Editing a nanobody against a Streptomyces repeat protein

The target, a Streptomyces tetratricopeptide repeat protein or one domain of it: MRGRRPRRGPRERAGNAPHSGGRPQRTDLRLNAQGRHPEAEALAREALAAHRELDRFTVVLRLGLARSLNGQSRHEEALAEAERTDELHRGLPEEQRGPETGAIQLATATALLGLDRSTEARTHAETAHAACRAAFGPAHHRTSEARELLDRMQGA

The starting nanobody: QVQLQQSGGGLVQAGGSLRLSCAASGRTLNLTQFGWFRQAPGKEREFVGGIYVSGGRTTYADSVRGRFTISRDDAKATVYLQMNSLKPEDTAVYYCATADTAGRLSDESSYDIWGQGTQVTVSS

Structure prediction before any mutation:
Amino acid sequence: MRGRRPRRGPRERAGNAPHSGGRPQRTDLRLNAQGRHPEAEALAREALAAHRELDRFTVVLRLGLARSLNGQSRHEEALAEAERTDELHRGLPEEQRGPETGAIQLATATALLGLDRSTEARTHAETAHAACRAAFGPAHHRTSEARELLDRMQGA
Amino acid sequence: QVQLQQSGGGLVQAGGSLRLSCAASGRTLNLTQFGWFRQAPGKEREFVGGIYVSGGRTTYADSVRGRFTISRDDAKATVYLQMNSLKPEDTAVYYCATADTAGRLSDESSYDIWGQGTQVTVSS
Repeated sequence: MRGRRPRRGPRERAGNAPHSGGRPQRTDLRLNAQGRHPEAEALAREALAAHRELDRFTVVLRLGLARSLNGQSRHEEALAEAERTDELHRGLPEEQRGPETGAIQLATATALLGLDRSTEARTHAETAHAACRAAFGPAHHRTSEARELLDRMQGA
Repeated sequence: QVQLQQSGGGLVQAGGSLRLSCAASGRTLNLTQFGWFRQAPGKEREFVGGIYVSGGRTTYADSVRGRFTISRDDAKATVYLQMNSLKPEDTAVYYCATADTAGRLSDESSYDIWGQGTQVTVSS
């Protein structure tokens, strides 16, 4: 169990010239929420290049990247990223997993819908909605986002 | 860090086949896609084909579609380019490339890590 923690910490370690407490992962989440997807993409890629660990933060950063790609209608790339993110997430030790299942499924569904794969998109959106509701409750913005995506697929 | 080791090139007669290999070593668990590119003498490097690691979707340049096939061995972190029905215009140095995050398969800018290149020469 030892030896892994001291090697690598968060990005506040060496090579981090600014003393800012704000890290790119939080900024890319805010940028995506504001619709500033190319900026969110750039920040996520920079943060992933600096973050060498394969942990929950990797999943969060890659999820932010997938969302930024979907926001730019780059759905093939977003799907590839979301699928890889899901594999990494499921591969984490259970004690290291966060509540990202719903958000990953939401990114997958969004990409599939953009690629005109509506039947698959609906399945993932249903899973996303259930997972987000279970993890965050019915009022959370991720739960609302999943419901809105399902609504867009009504009558498809 | 990731390194790519290429092999499998050489000289072959037109109509023949070759299989190129690209073995990734190091921190390979983050790799998201592989691409094959080639550069003929006096020409710019061009896309040949690419594959996303998850889901296995592939894309090929029109000039090689139906003749070249990319496959992957997950256990060995290795991708292959099977080249069939080779033509003299396929003569080039072939490069494999990879990346930790997804980008458009056909764009050179999507890839951060490049192999050293393997010469393929197709004689008439």

The site was mostly helical, mixing charged target residues such as Arg62, Glu83 and Arg84 with leucines, and included a loop bearing Arg52 and Leu54. All structures and binding outcomes here were computed, and none was measured. Numbering runs sequentially along each chain, without an antibody scheme, and residues are the nanobody's unless marked as the target's. Each variant was built on and compared with the working design, the best so far.

The first variant put glutamate in place of both Leu29 and Asp100. Leu29 had rested against target Leu54, and their backbones had hydrogen-bonded to target Arg84 and Arg62, respectively. Predicted affinity was far lower, with no reliable pose. A charge may have suited the leucine contact poorly.

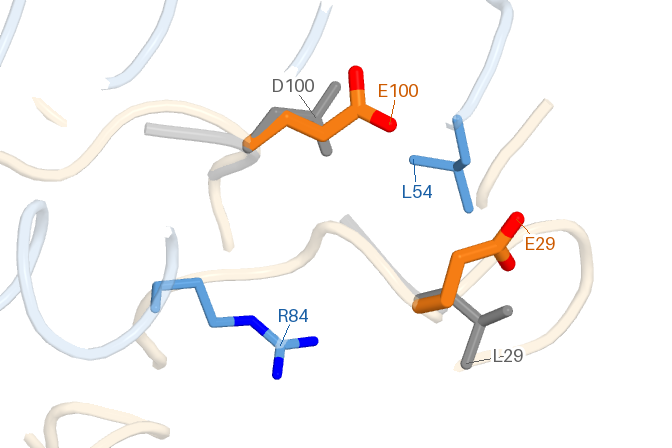
Glutamates at 29 and 100 overlaid near target Leu54 and Arg84, with old side chains gray, new ones orange and target residues blue. Only one of the repeated predictions is pictured each time, with dashes for its possible hydrogen bonds; some don't hold up in repeat predictions, and the text doesn't count them.

Next came aspartate in place of Thr28, which grazed target Arg84, and glutamine in place of Asp100. The modelled interaction got much weaker, and the nanobody could not be placed confidently. Both variants so far had lengthened Asp100, though neither tested that alone.

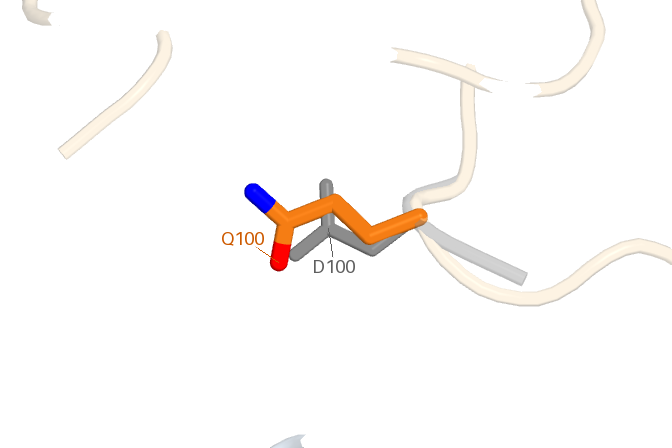
Glutamine overlaid on Asp100, with no target residue close enough to draw.

Histidine went in place of Tyr52, which lay against target Ala80, and alanine in place of Gly55, at the edge of target Glu83. Binding became far less likely, by the model, and the pose was uncertain. The smaller, polar ring may have covered the alanine less well.

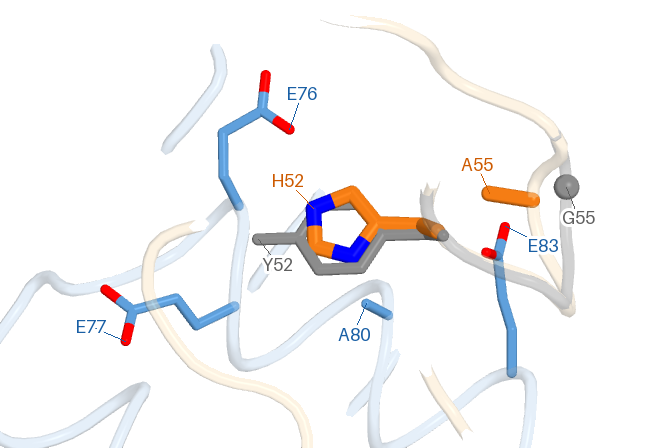
His52 and Ala55 overlaid near target Ala80 and Glu83.

Another variant had leucine in place of Asn30, which touched target Leu54, and valine in place of Thr32, which hydrogen-bonded to target Arg62 and leaned on target Arg84. Predicted affinity was higher, and this became the working design. Leu30 kept the contact, plausibly a better match between two nonpolar side chains. Val32 gave up the hydrogen bond and sat against target Ala80 and Arg84.

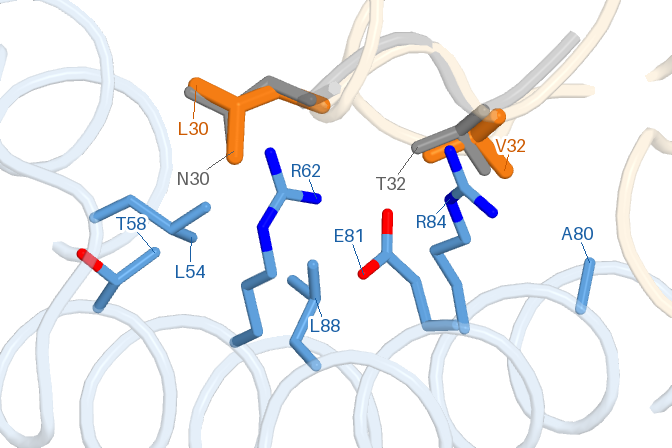
Leu30 and Val32 among target Leu54, Arg62, Ala80 and Arg84.

Isoleucine then went in place of Leu29, beside target Leu54, serine in place of Arg104, whose backbone bonded to target Glu77, and arginine in place of Asp107, which had no stable partner. The modelled interaction got stronger, and all three were kept. Ile29 also reached target Leu88, while Ser104 only brushed target Glu77 and Arg107 made no lasting contact. Wider nonpolar contact may have contributed.

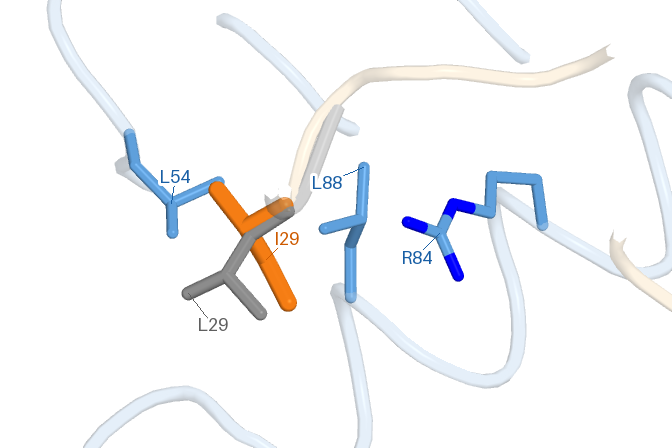
Isoleucine in place of Leu29, with target Leu54, Arg84 and Leu88.

Ser54 touched target Glu83 and hydrogen-bonded to target Glu87, while Gly103 skimmed target Glu77. Aspartate in place of the serine and methionine in place of the glycine were expected to hurt badly. No dependable pose emerged, but an aspartate between two glutamates would probably be repelled.

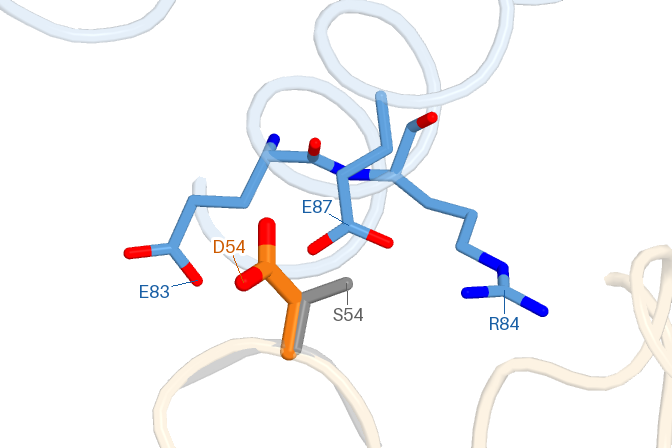
Aspartate overlaid on Ser54, near target Glu83 and Glu87.

Lysine went in place of Arg27, which bonded to the backbone of target Arg52, isoleucine in place of Val32, against target Ala80 and Arg84, and leucine in place of Tyr111, which had no regular contact. Predicted affinity fell sharply, leaving the pose unresolved. Lysine's shorter reach or crowding at 32 could have been responsible.

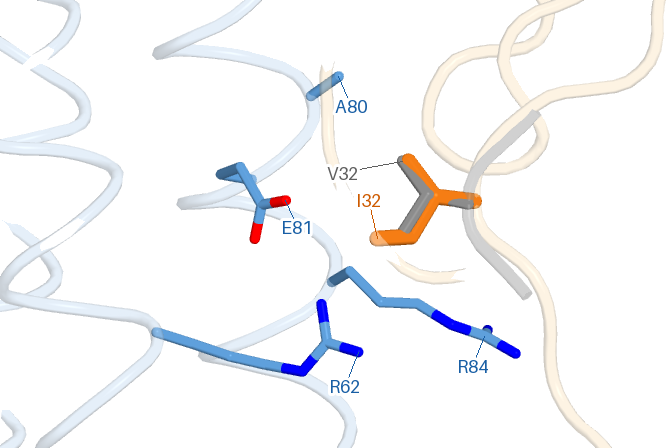
Isoleucine overlaid on Val32, near target Ala80 and Arg84.

The next variant put threonine back in place of Val32, and glutamate in place of Asp112, which had no steady partner. The modelled interaction got much stronger, making this the working design. Thr32 regained its hydrogen bond to target Arg62. Glu112, perhaps through its extra length, formed a salt bridge with target Arg52, as Asp100 now did too, and Leu30 settled against that arginine. The gain hinted that Leu30 had driven the earlier improvement with Val32.

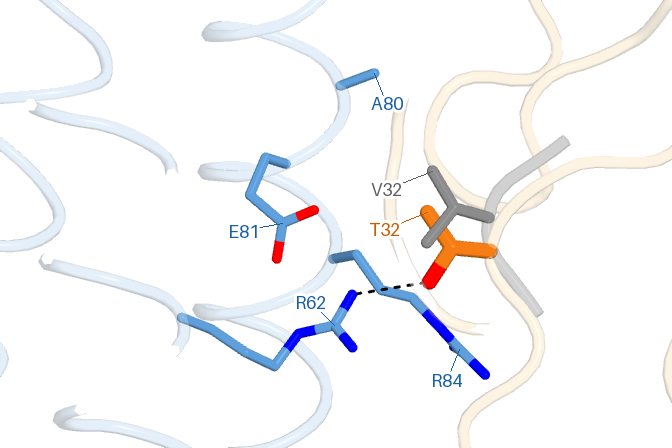
Threonine in place of Val32, with target Arg62 and Arg84.

Serine in place of Thr32 was combined with tyrosine in place of Asp100, now paired with target Arg52, and proline in place of Ala102, whose backbone bonded to target Arg45 and Glu81. The result was far less likely to bind, by the model. Ser32 kept threonine's contacts, but Tyr100 lost the salt bridge and Pro102 both backbone bonds. Proline has no amide hydrogen to donate, which probably mattered.

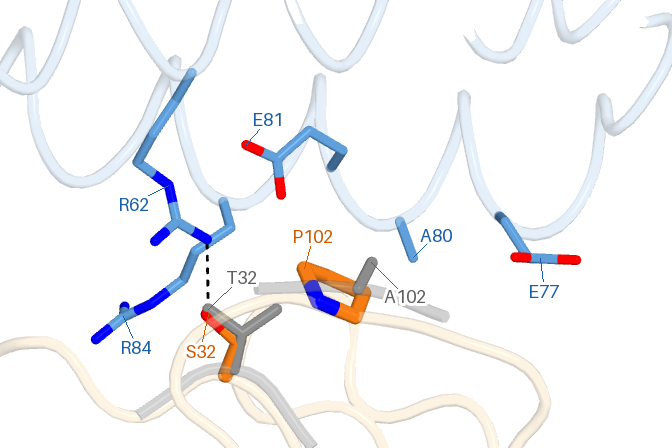
Pro102 and Ser32 near target Arg62, Glu81 and Arg84.

Two starting residues then returned: asparagine in place of Leu30, which nestled against target Arg52, Leu54 and Leu88, and arginine in place of Ser104, now backbone-bonded to target Glu77. Predicted affinity was much lower. Arg104 kept that bond, but Asn30 only grazed its neighbors and Asp100 lost its salt bridge. Poorer packing at 30 seemed the likelier cause.

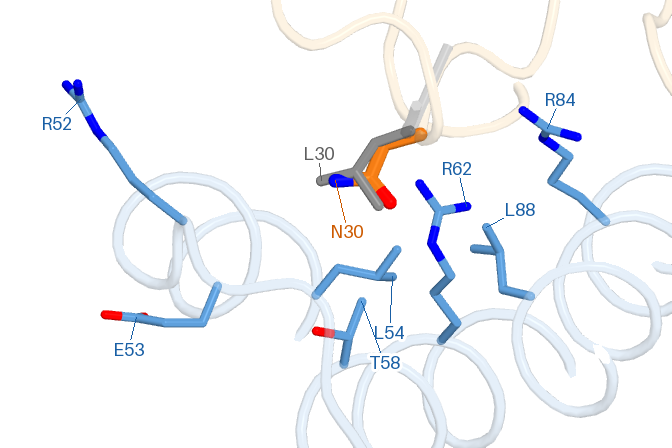
Asparagine in place of Leu30, with target Arg52, Leu54 and Leu88.

Histidine went in place of Gly55, just touching target Glu83, and lysine in place of Glu112, the partner of target Arg52. These edits were expected to hurt greatly. His55 gained contact with target Leu79 and Ala80, but Lys112 found no partner and Thr32 lost its hydrogen bond. Reversing the charge facing an arginine probably outweighed the added packing.

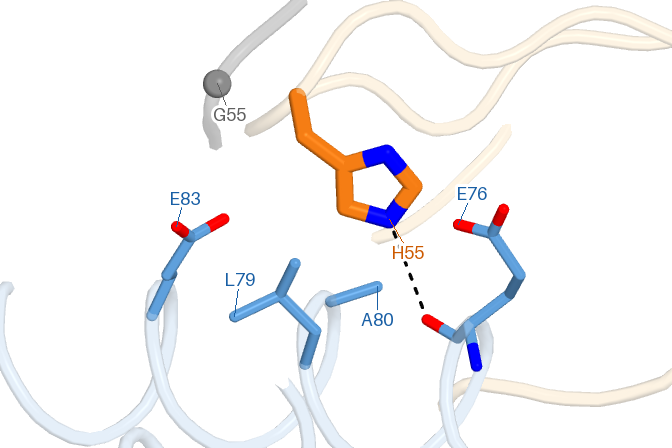
Histidine in place of Gly55, with target Leu79 and Ala80.

Glutamate in place of Leu30, on the target's leucine patch, came with histidine in place of Gly103, which skirted target Arg45 and Glu77. The modelled interaction weakened greatly, with no trustworthy pose. Burying a charge among leucines may have been costly.

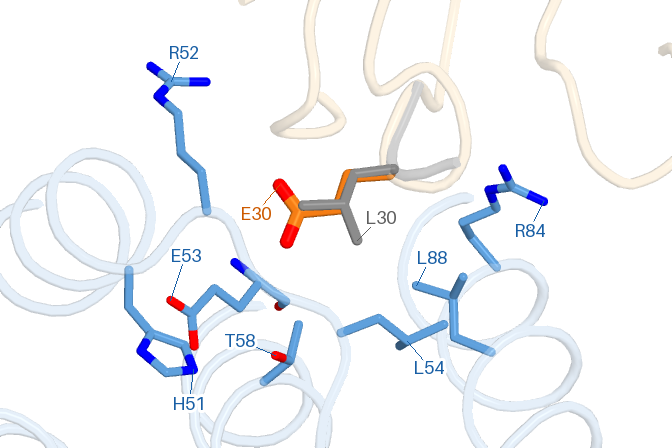
Glutamate overlaid on Leu30, near target Leu54 and Leu88.

Leucine went in place of Val53, proline in place of Gly55 and tyrosine in place of Ser104. The first two old residues had brushed target Arg84 and Glu83, and the serine's backbone had bonded to target Glu77. Binding was far less likely, by the model, and the pose uncertain. No contacts explained this, though proline could have distorted the loop.

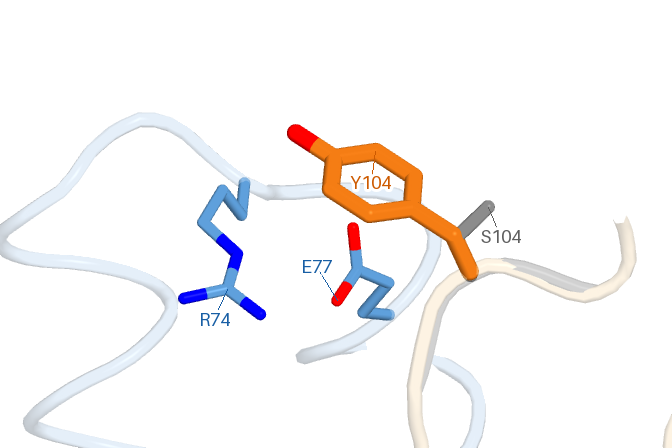
Tyrosine overlaid on Ser104, near target Arg74 and Glu77.

Another variant had glutamate in place of Ile29, backbone-bonded to target Arg84, and aspartate in place of Arg107, which now lay near the like charge of target Arg74. Predicted affinity dropped steeply. Glu29 kept the bond and Asp107 had no stable contact, while Thr32 and Ser54 lost their packing on target Arg84. As in the first variant, glutamate at 29 may have unsettled its loop.

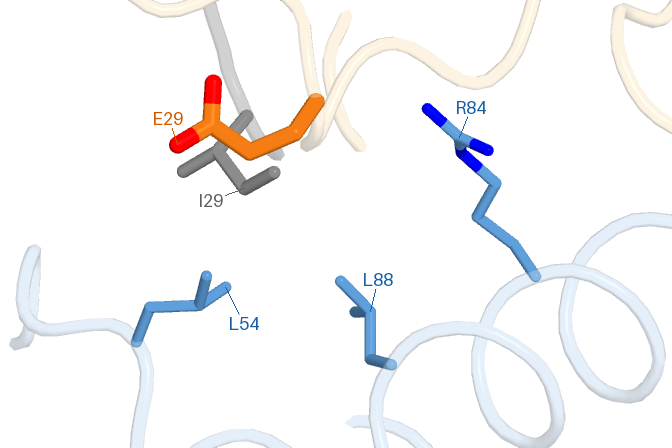
Glutamate in place of Ile29, with target Leu54, Arg84 and Leu88.

Isoleucine in place of Ser54, the hydrogen-bond partner of target Glu87, was paired with proline in place of Arg107, near target Arg74. The modelled interaction got far weaker. Ile54 still touched target Glu83 and Arg84 but lacked a hydroxyl for the bond, a plausible cost. Pro107 made no lasting contact, and the polar links from Thr32 and the Asp100 side chain disappeared.

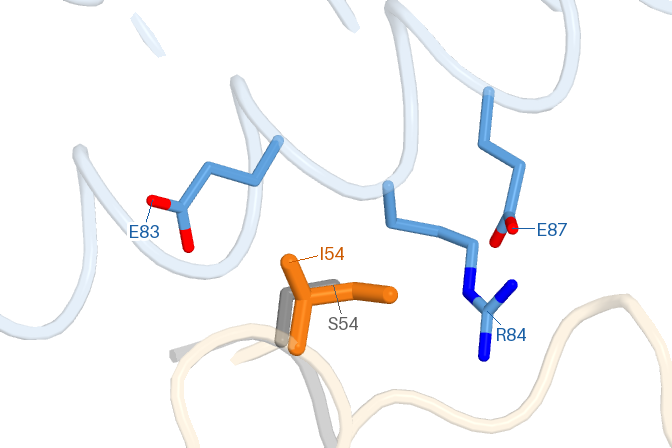
Isoleucine in place of Ser54, with target Glu83, Arg84 and Glu87.

Aspartate went in place of Leu30, against target Arg52, Leu54 and Leu88, and threonine in place of Glu112, salt-bridged to that arginine. The pair was expected to hurt severely. Asp30 held only target Leu54, and Thr112 had no steady partner. Lost packing and lost charge pairing probably both counted.

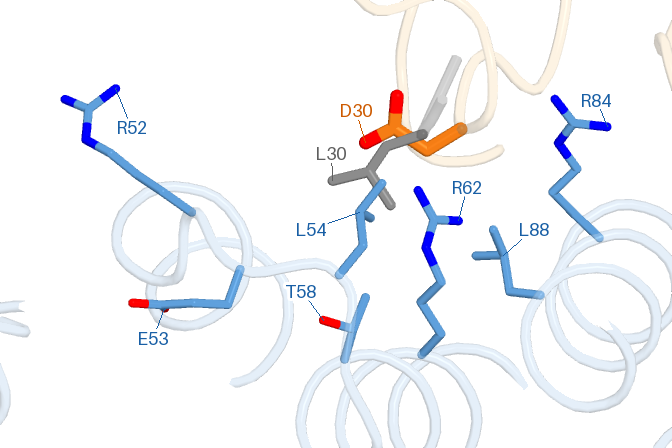
Aspartate in place of Leu30, with target Arg52, Leu54 and Leu88.

Phenylalanine went in place of Tyr52, against target Ala80, tyrosine in place of Ser54, bonded to target Glu87, and serine in place of Thr101, which bonded to target Arg45 and touched target Leu65. Predicted affinity was far lower, without a credible pose. A bulky ring may not have fitted the serine's spot.

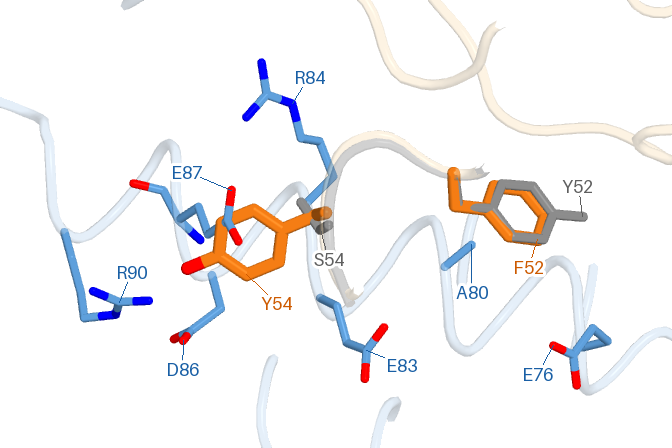
Phe52 and Tyr54 overlaid near target Ala80, Glu83 and Glu87.

The best design was the one that restored Thr32 and added Glu112, carrying Ile29, Leu30, Ser104 and Arg107 forward. It had a confidently modelled interface and far higher predicted affinity than the start.

Its sequence: QVQLQQSGGGLVQAGGSLRLSCAASGRTILLTQFGWFRQAPGKEREFVGGIYVSGGRTTYADSVRGRFTISRDDAKATVYLQMNSLKPEDTAVYYCATADTAGSLSRESSYEIWGQGTQVTVSS

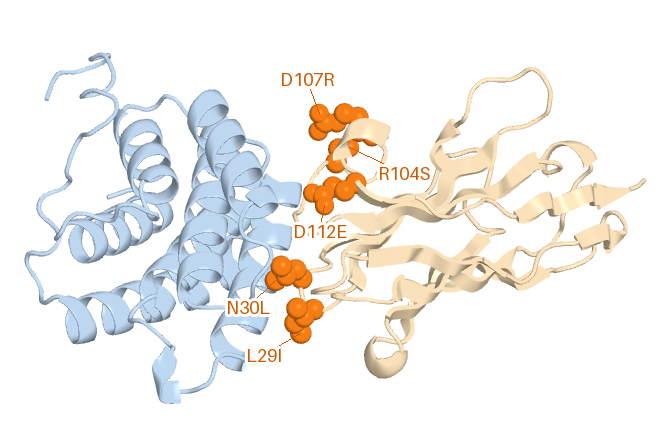
The final complex, target pale blue and nanobody pale orange, with changed side chains as orange spheres.

Since edits always came in groups, the preferences at single positions remain inferences. The predictions favor nonpolar side chains at 29 and 30, beside target Leu54 and Leu88, and acids at 100 and 112, facing target Arg52. They favor small hydroxyl side chains at 32 and 54, for target Arg62 and Glu87. The best model also kept Tyr52 on target Ala80, Thr101 and Ala102 bonded to target Arg45, Arg27 bonded to the backbone of target Arg52, and the never-edited Arg57 paired with target Glu76 and Glu83. The predictions argue against acids at 29, 30 or 54, bulk at 54, proline at 102, losing the charge at 112, and replacing Gly55 or Gly103.